# Notebook: an antibody Fv against holo-[acyl-carrier-protein] synthase

The target is holo-[acyl-carrier-protein] synthase from an unclassified Hydrogenobaculum.

Target sequence: MLGIDIIKNIRIAKALERFGYHFLNRVYTEYEINLCKMNVECLSGRFAAKEASIKAFSFLSIRRFSFRDFEVVKSKNGIPELRIKDAYINDFLKAQKLKPFISISHEKEFSVAVCYITKEERIC

Starting antibody, heavy and light chains: VH: QVQLVQSGAEVKETGESLNISCKVSGNSFLFRFTSWVRQMPGNGLEWMGRIIGKDSDTNYRPSFQGHVTISADKSTSTAYLQWRSLKASDTAMYYCARLTFLLNPKGKPQPSFGIWGQGTMVTVSS VL: EIVMTQSPLTLPVTPGAPASISCRSSQSLYYDDGVNLLDWYLQKPGQSPQLLIYLASDRLSGVPDRFSGSGSGTDFTLKISRVEAEDVGVYYCMQNDESYDFGQGTRLEIK

This is the structural model for those sequences.
């Protein structure tokens, strides 16, 4: 199950200044806001990753997802990782032995992200 | 550390054109709005409009629409406030200003005008 | 456009005494979860405006704790517990949305 999204960084820059608190509160968790510190590229990448995740998770046909169902955290190696905020979705993924992966890339004016949901490998 | 450095004071006559500038230090001009604020003699502050450097997207307070032009030069990181024909009522101090995104102790963000230029005094004699 | 009304317009204060400035908006500035989109600015003589308080009650780093903001919805107050000579200037409230509307200003003077 795969989702992809691309966004112009300037769209996030404008949204930040036009809608301020309201935009940030609708899209990002407090963790993400504190991590990015208003860096437009950081916020844009996470926006794209959340959109890609919404698209990928729609293949599960469980319910509609929103931006705040997902949180993009930084691993100990500085790599972006997807955390699921919804307990029911976490339980579903565990029961189905599914794990989501994300990747984020930037090129000047754009941020692009993918979300890939795959089965965890079993060792018998 | 962002600084907004404005052009010097201007003494002009009615009917003359004028272009005043606000140079933004650092690499933040492209993805941030720069605002212009007017302060007429003895009066308070009025937000006039804003521009973002990357694509020159502009917004004006309706009362200033058509009376001034806000523009940007991304190669020099400079915003401009321009008049084609000055009037005596254009006599004022003009500031450029930029939002600073602040987080309170509860993690609530707010863009507020935390950075201001030094001001450009424009005097228009009739 | 939101009309911002300050009172008093001029406030003479004895050094060391408290001061209180009122700001009223024509529309509610209240947003979710206790957020009020109102700023307070000080313009000292001959200087550019400077931000003092954001979100109605949060002091900008470096602003002395004798400054406090309060209020919600349409009524807001800036208080100075003990006025000092360096506090002289004009205080502005501003509603903090797309088109930014300032109050008329309150001139704080030492008598």
């Amino acid at each position: 199950m795969l989702g992809i999204d691309i966004i112009k960084n300037i769209r996030i820059a404008k949204a930040l200044e036009r809608f301020g608190y309201h935009f940030l509160n609708r899209v990002y968790t407090e963790y993400e806001i504190n991590l990015c510190k208003m860096n437009v590229e950081c916020l844009s990448g996470r926006f794209a990753a959340k959109e890609a995740s919404i698209k990928a998770f729609s293949f599960l046909s469980i319910r509609r997802f929103s931006f705040r169902d997902f949180e993009v955290v930084k691993s100990k190696n500085g790599i972006p990782e997807l955390r699921i905020k919804d307990a029911y979705i976490n339980d579903f993924l565990k029961a189905q032995k599914l794990k989501p992966f994300i990747s984020i890339s930037h090129e000047k004016e754009f941020s692009v992200a993918v979300c890939y949901i795959t089965k965890e490998e079993r060792i018998c | 550390q962002v600084q907004l450095v404005q052009s010097g004071a201007e003494v002009k006559e009615t009917g003359e054109s004028l272009n005043i500038s606000c140079k933004v230090s650092g690499n933040s001009f492209l993805f941030r709005f720069t605002s212009w604020v007017r302060q007429m003699p003895g009066n308070g502050l009025e937000w006039m409009g804003r521009i973002i450097g990357k694509d020159s997207d502009t917004n004006y307070r309706p009362s200033f629409q058509g009376h001034v032009t806000i523009s940007a030069d991304k190669s020099t990181s400079t915003a401009y406030l321009q008049w084609r024909s000055l009037k005596a009522s254009d006599t004022a101090m003009y500031y450029c200003a930029r939002l600073t995104f602040l987080l309170n102790p509860k993690g609530k963000p707010q863009p507020s005008f935390g950075i201001w230029g030094q001001g450009t005094m424009v005097t228009v004699s009739s | 456009e939101i009309v911002m009304t300050q009172s008093p317009l001029t406030l003479p204060v004895t050094p060391g005494a408290p001061a209180s400035i009122s700001c009223r908006s024509s529309q509610s500035l209240y947003y979710d979860d206790g957020v009020n989109l109102l700023d307070w600015y000080l313009q000292k003589p001959g200087q550019s405006p400077q931000l003092l308080i954001y979100l109605a009650s949060d002091r900008l780093s470096g602003v002395p704790d004798r400054f406090s903001g309060s209020g919600s919805g349409t009524d807001f107050t800036l208080k100075i517990s003990r006025v000092e000579a360096e506090d002289v200037g004009v205080y502005y409230c501003m509603q903090n949305d797309e088109s930014y509307d300032f109050g008329q200003g309150t001139r704080l003077e030492i008598k």

Every structure and binding outcome here is computed from modelled complexes; none is measured. Residues are numbered sequentially along each chain.

## Trial 1: arginine in place of heavy-chain Asn59, histidine in place of Leu103, arginine in place of Lys106

Three heavy-chain mutations go into the starting design. Asn59, in CDR-H2, only grazes the target's Arg18. In CDR-H3, Leu103 lightly touches the target's Ile33, and Lys106 has no steady contact.

Triple variant -> predicted affinity: large loss. The starting design stands. The model does not settle on a reliable placement for the variant, so no new contacts can be read. One possible factor is that Arg59 brings another positive charge towards the target's Arg18.

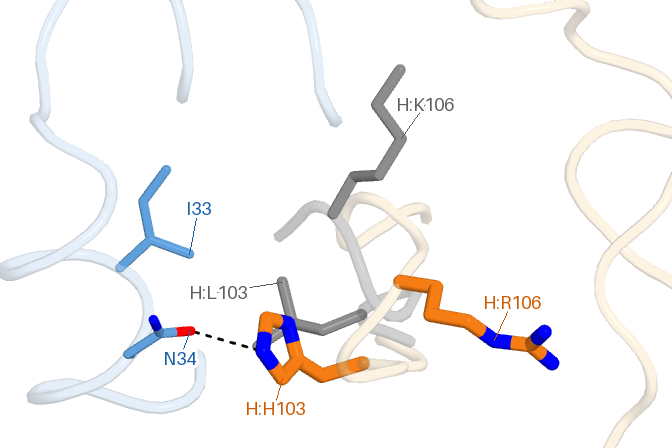
Close-up of histidine in place of heavy-chain Leu103 and arginine in place of Lys106, with the old side chains gray, the new ones orange, and the target's Ile33 and Asn34 blue. The close-ups each come from a single predicted structure, whose polar contacts are dashed; the text goes by what most predictions agree on, which may be fewer bonds.

## Trial 2: lysine in place of heavy-chain Arg50, valine in place of Asp55

Both mutations are in CDR-H2. Arg50 sits near the target's Arg18, a pairing of like charges. Asp55 forms a salt bridge with the target's Lys14.

The double variant's affinity probably sinks far below that of the best design so far, which is kept. Its pose is too uncertain to give contacts. Lysine keeps the positive charge at 50, but valine cannot pair with Lys14, which may be part of the cost.

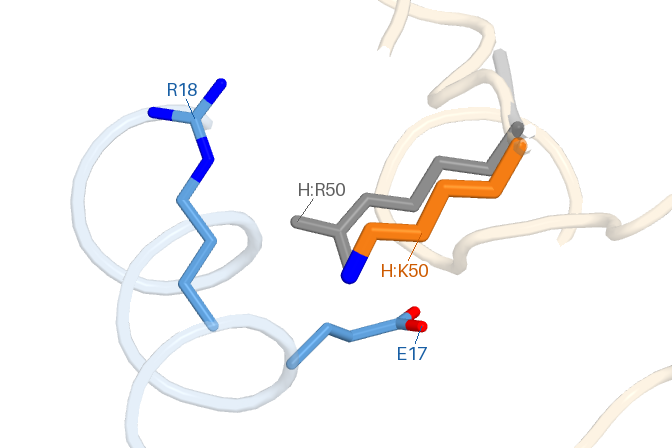
Close-up of lysine in place of heavy-chain Arg50, laid onto the earlier design's pose, with the target's Glu17 and Arg18.

## Trial 3: methionine in place of heavy-chain Asp55, isoleucine in place of light-chain Val35

Asp55 is tried again, still bridging to the target's Lys14. The second mutation is in light-chain CDR-L1, where Val35 rests against the target's Tyr21.

For this variant, the interface with the target is predicted to bind much worse, and neither mutation is carried forward. No dependable pose emerges. Methionine, like valine, is uncharged, so a lost salt bridge to Lys14 is again a plausible factor. The part played by Ile35 cannot be separated.

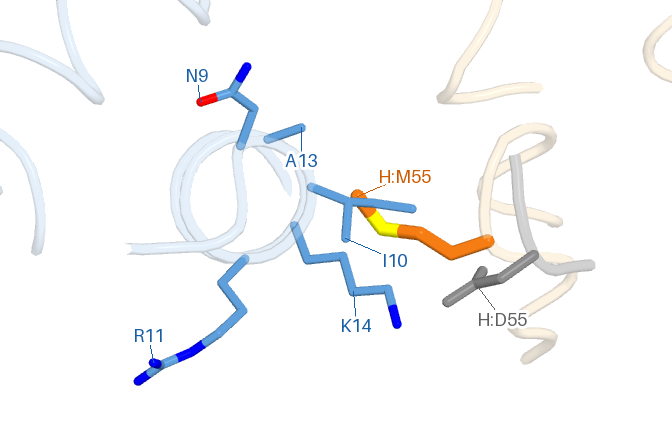
Close-up of methionine in place of heavy-chain Asp55, laid onto the earlier design's pose, with the target's Asn9, Ile10, Arg11, Ala13 and Lys14.

## Trial 4: leucine in place of heavy-chain Phe33, alanine in place of Leu103

Phe33, in CDR-H1, lies against the target's Lys14 and Glu17, and its backbone hydrogen-bonds to Glu17. Leu103 makes its slight contact with the target's Ile33.

Looked at this pair today. Predicted call: strongly reduces binding, so the starting residues stay. The new contacts are unresolved. Leucine is greasy but has no aromatic ring, and alanine offers less surface than leucine; either change could contribute.

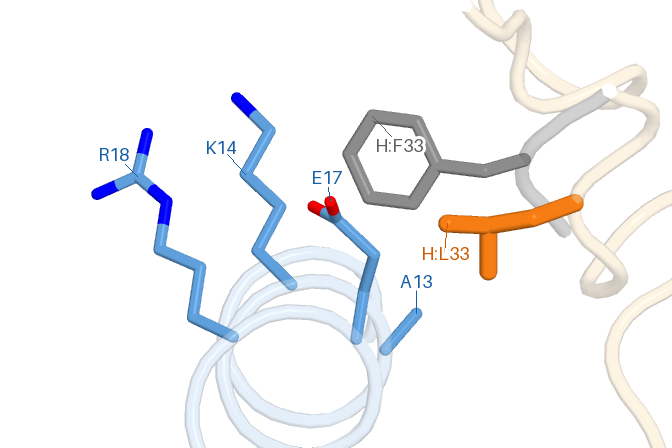
Close-up of leucine in place of heavy-chain Phe33, with the target's Ala13, Lys14, Glu17 and Arg18.

## Trial 5: phenylalanine in place of heavy-chain Arg32, valine in place of Ile52, arginine in place of Lys108

Arg32, in CDR-H1, forms a salt bridge with the target's Glu17. Ile52, in CDR-H2, covers the target's Ile10 and Lys14. Lys108, in CDR-H3, hydrogen-bonds to the target's Tyr21 and lies against it.

With all three mutations in place, the binder is predicted to fall far short of the best design so far, which is unchanged. The model gives no trustworthy view of the new interface. Phe32 has no charge to offer Glu17, a likely handicap, though the trial cannot isolate it.

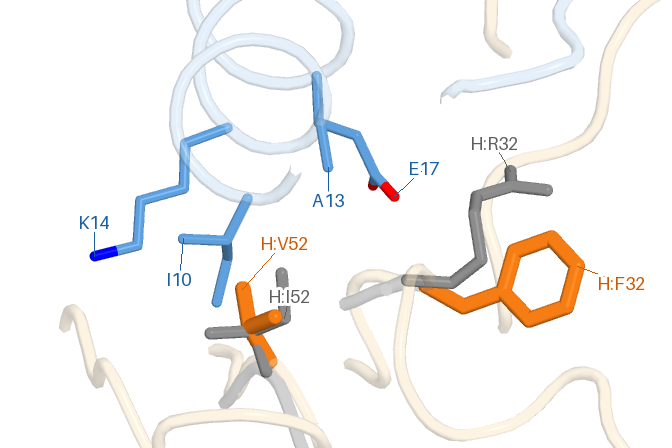
Close-up of phenylalanine in place of heavy-chain Arg32 and valine in place of Ile52, laid onto the earlier design's pose, with the target's Ile10, Ala13, Lys14 and Glu17.

## Trial 6: leucine in place of heavy-chain Phe33, threonine in place of Arg50

Leucine returns at 33, replacing the ring beside the target's Lys14 and Glu17. This time it comes with threonine at 50, which removes the positive charge near the target's Arg18.

Double variant -> predicted affinity: large loss. Neither mutation is kept, and the pose is again unreliable. Relieving the like-charge pairing does not rescue this combination. The missing ring at 33 may matter more, but that remains an inference.

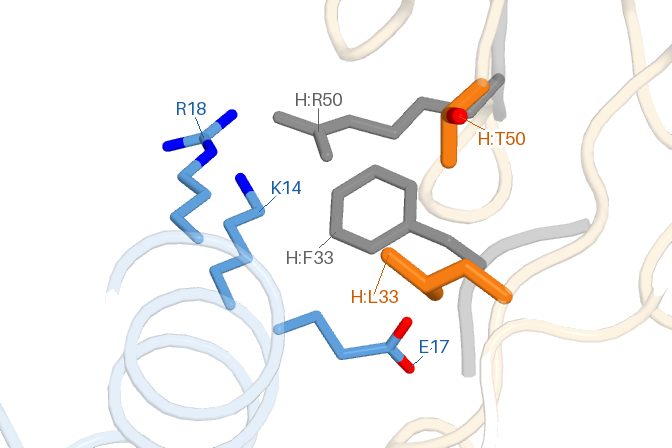
Close-up of leucine in place of heavy-chain Phe33 and threonine in place of Arg50, laid onto the earlier design's pose, with the target's Lys14, Glu17 and Arg18.

## Trial 7: isoleucine in place of heavy-chain Leu99, tyrosine in place of Phe101

Both residues belong to CDR-H3. Leu99 touches the target's Glu17, while Phe101 reaches the target's Leu16, Glu17 and Met38.

The double variant's affinity probably drops far below that of the best design so far, and both original residues remain. The modelled placement is not firm enough to interpret. Tyrosine puts a polar hydroxyl near largely greasy surroundings, which may count against it.

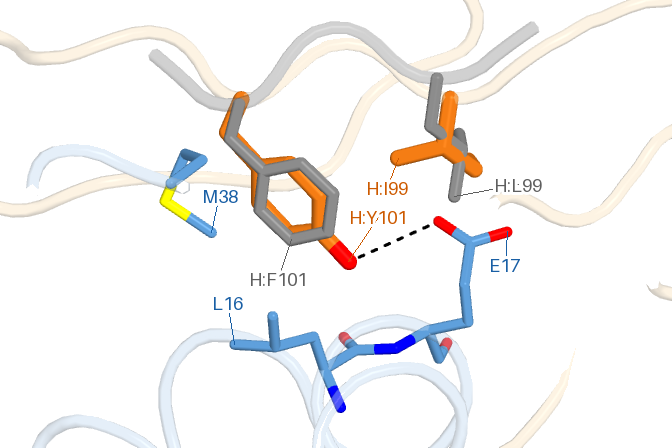
Close-up of isoleucine in place of heavy-chain Leu99 and tyrosine in place of Phe101, with the target's Leu16, Glu17 and Met38.

## Trial 8: tryptophan in place of heavy-chain Phe31

This is a single mutation in CDR-H1, where Phe31 rests on the target's Ile10.

For the Trp31 variant, the interface with the target is predicted to bind much worse, so Phe31 stays. No confident contacts are available for the new side chain. Tryptophan is considerably bulkier than phenylalanine, and the site may not have room for it.

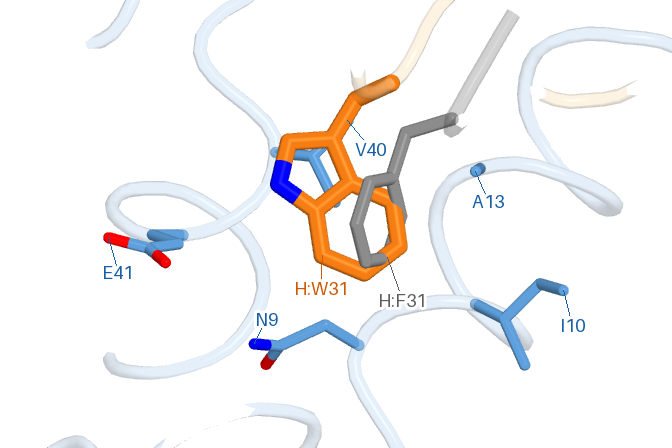
Close-up of tryptophan in place of heavy-chain Phe31, with the target's Asn9, Ile10, Ala13, Val40 and Glu41.

## Trial 9: isoleucine in place of heavy-chain Phe101

Position 101 in CDR-H3 is changed alone. Phe101 still covers the target's Leu16, Glu17 and Met38.

Looked at Ile101 today. Predicted call: strongly enhances binding. Ile101 is carried forward. It touches Leu16, Leu24 and Met38, giving up Glu17 for another greasy neighbor. Elsewhere, heavy-chain Phe31 gains Val40, but Arg32 loses its salt bridge with Glu17 and Phe33 its backbone hydrogen bond. A compact aliphatic side chain probably suits this greasy patch better than a large ring.

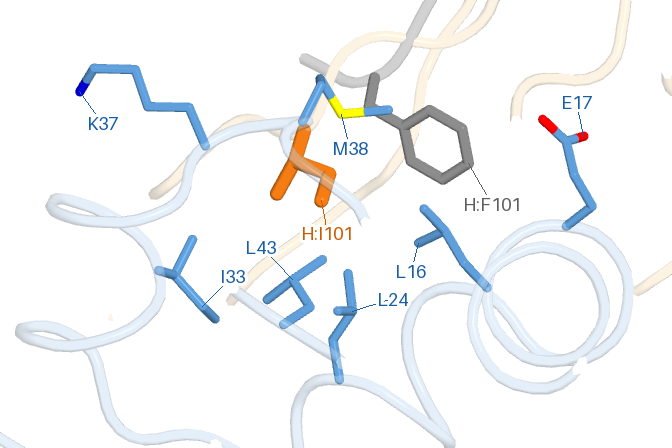
Close-up of isoleucine in place of heavy-chain Phe101, with the target's Leu16, Glu17, Leu24, Ile33, Lys37, Met38 and Leu43.

## Trial 10: tyrosine in place of heavy-chain Leu99

On the design carrying Ile101, the neighboring Leu99 is changed alone. It sits against the target's Glu17.

With Tyr99 in place, the binder is predicted to fall far behind the best design so far, and Leu99 is retained. Tyr99 still touches Glu17, so the listed contacts do not explain the size of the drop. The larger, more polar side chain may simply fit poorly.

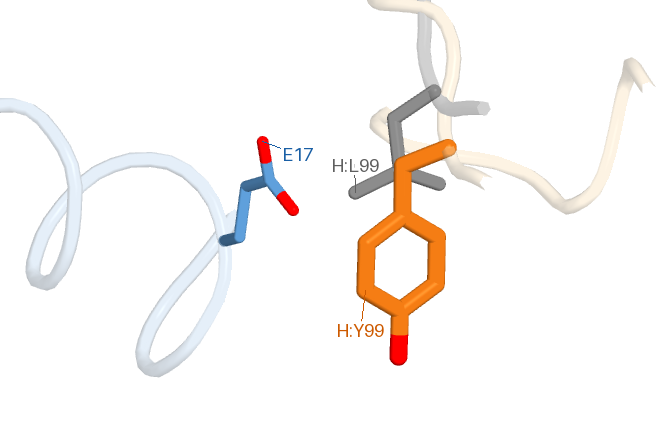
Close-up of tyrosine in place of heavy-chain Leu99, with the target's Glu17.

## Trial 11: tyrosine in place of heavy-chain Phe31, alanine in place of Pro109, threonine in place of light-chain Tyr31

Heavy-chain Phe31 now touches the target's Asn9, Ile10 and Val40. Pro109, in CDR-H3, covers Tyr21, Leu24, Asn25 and Ile33. Light-chain Tyr31, in CDR-L1, lies on His22.

Triple variant -> predicted affinity: gain. All three mutations are carried forward. Heavy-chain Tyr31 keeps its predecessor's contacts. Ala109 holds Leu24 and Ile33, and its backbone hydrogen-bonds to Asn25. Light-chain Thr31 moves to Tyr21, where light-chain Asp33 and Leu55 also gain contact. Smaller side chains at heavy-chain 109 and light-chain 31 may allow closer packing, but credit cannot be divided.

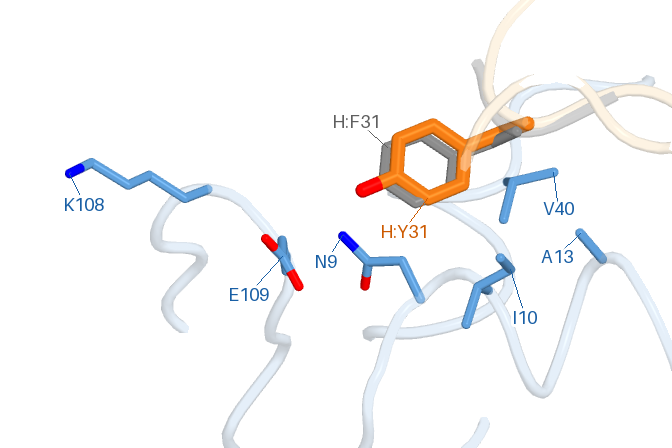
Close-up of tyrosine in place of heavy-chain Phe31, with the target's Asn9, Ile10, Ala13, Val40, Lys108 and Glu109.

## Trial 12: leucine in place of heavy-chain Ile101, valine in place of Pro111

Two CDR-H3 positions change. Ile101 touches the target's Leu24 and Met38; Pro111 touches Gly20 and Leu24.

The double variant's affinity probably rises above that of the best design so far, and both mutations are kept. Leu101 contacts Leu24, Ile33, Lys37 and Met38, whereas Val111 makes only faint contacts. The backbone of heavy-chain Phe33 again hydrogen-bonds to Glu17, and the side chain of light-chain Tyr100 bonds to Glu17's backbone. The broader greasy contact at 101 is a plausible source of the gain, though the pair was not separated.

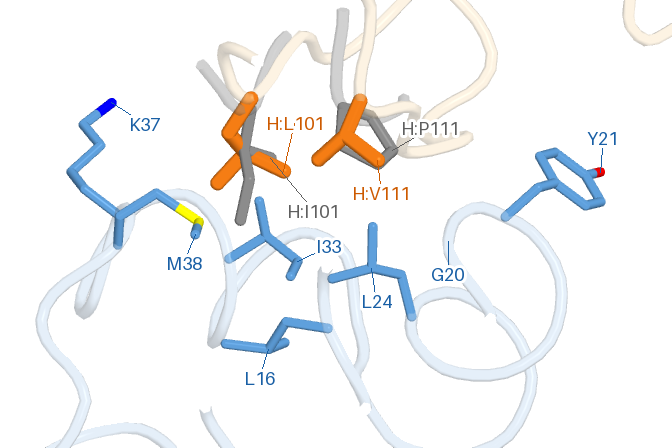
Close-up of leucine in place of heavy-chain Ile101 and valine in place of Pro111, with the target's Leu16, Gly20, Tyr21, Leu24, Ile33, Lys37 and Met38.

## Trial 13: serine in place of heavy-chain Tyr31, lysine in place of Gly107, asparagine in place of light-chain Asp97

Heavy-chain Tyr31 covers the target's Asn9, Ile10, Ala13 and Val40. Gly107, in CDR-H3, brushes Asn25 and Glu30. Light-chain Asp97, in CDR-L3, hydrogen-bonds to His22 and lies against it.

For this variant, the interface with the target is predicted to bind much worse, and the mutations are dropped. Lys107 does gain a salt bridge with Glu30, and Asn97 keeps the hydrogen bond to His22. Ser31, however, has no steady contact. Losing the aromatic surface at 31 probably outweighs the new charge pair.

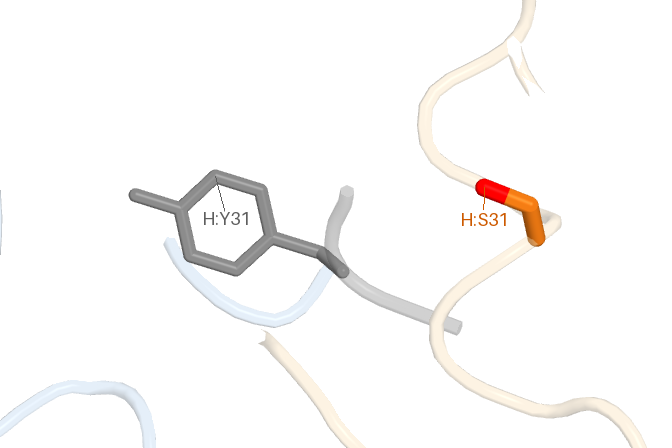
Close-up of serine in place of heavy-chain Tyr31, with the old binder laid onto the new pose and no target residue near enough to be drawn.

## Trial 14: aspartate in place of heavy-chain Tyr31, histidine in place of Arg32, glutamate in place of light-chain Asp97

Heavy-chain Tyr31 has the same four neighbors as before. Arg32 forms a salt bridge with the target's Glu17 and touches Met38, while light-chain Asp97 holds His22.

Looked at this triple variant today. Predicted call: strongly reduces binding. The mutations are not kept. Asp31 retains only Val40, His32 hydrogen-bonds to Met38's backbone instead of pairing with Glu17, and Glu97 still bonds to His22. A small charged group is probably a poor substitute for the ring at 31, with the lost Glu17 bridge a possible further cost.

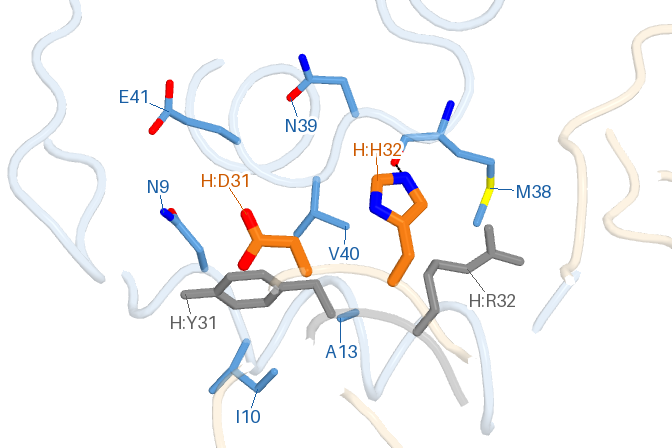
Close-up of aspartate in place of heavy-chain Tyr31 and histidine in place of Arg32, with the target's Asn9, Ile10, Ala13, Met38, Asn39, Val40 and Glu41.

## The overall best design

The best design is the one from trial 12. It carries heavy-chain Tyr31, Leu101, Ala109 and Val111, plus light-chain Thr31, and is predicted to bind far better than the start.

Final antibody, heavy and light chains: VH: QVQLVQSGAEVKETGESLNISCKVSGNSFLYRFTSWVRQMPGNGLEWMGRIIGKDSDTNYRPSFQGHVTISADKSTSTAYLQWRSLKASDTAMYYCARLTLLLNPKGKAQVSFGIWGQGTMVTVSS VL: EIVMTQSPLTLPVTPGAPASISCRSSQSLYTDDGVNLLDWYLQKPGQSPQLLIYLASDRLSGVPDRFSGSGSGTDFTLKISRVEAEDVGVYYCMQNDESYDFGQGTRLEIK

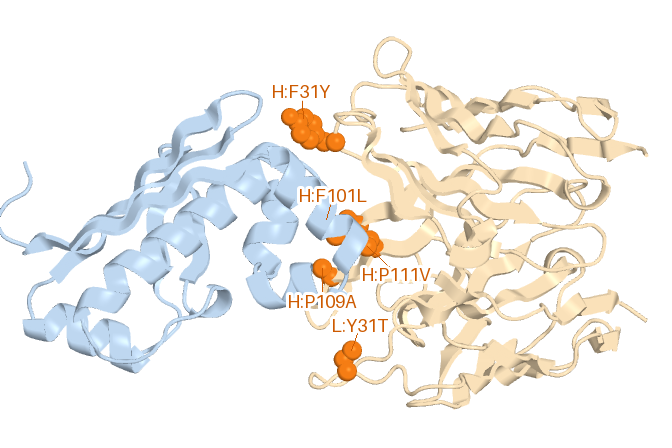
The whole final complex, with the target pale blue, the binder pale orange, and the side chains that differ from the start shown as orange spheres.

## What this target wants from a binder

The predictions favor a compact aliphatic residue at heavy-chain 101, facing the target's Leu24, Ile33 and Met38. Isoleucine in place of phenylalanine is the clearest single gain, and leucine belongs to a further improvement. Leucine is also favored at 99, where tyrosine alone costs a great deal.

At heavy-chain 31, they favor a phenylalanine- or tyrosine-sized ring over Asn9, Ile10 and Val40. Tryptophan alone fails; serine and aspartate fail in combinations. Phenylalanine looks preferable to leucine at 33, though leucine was never tried alone.

Charge should match the target's surface. The modelled interface pairs heavy-chain Arg32 with Glu17, and Asp55 and Asp57 with Lys14. Uncharged replacements at 55 accompany large losses, as do phenylalanine and histidine at 32, but always alongside other mutations. Arg50 is best left alone for now, despite its closeness to Arg18: lysine and threonine both appear only in losing combinations.

Small residues at heavy-chain 109 and light-chain 31 are compatible with improvement. Around Tyr21 and His22, the light chain supplies a mixed surface that includes Val35, Leu55 and Asp97. The main things to avoid are excess bulk at 31, polar or bulky replacements at 99, and trading established contacts for one new salt bridge.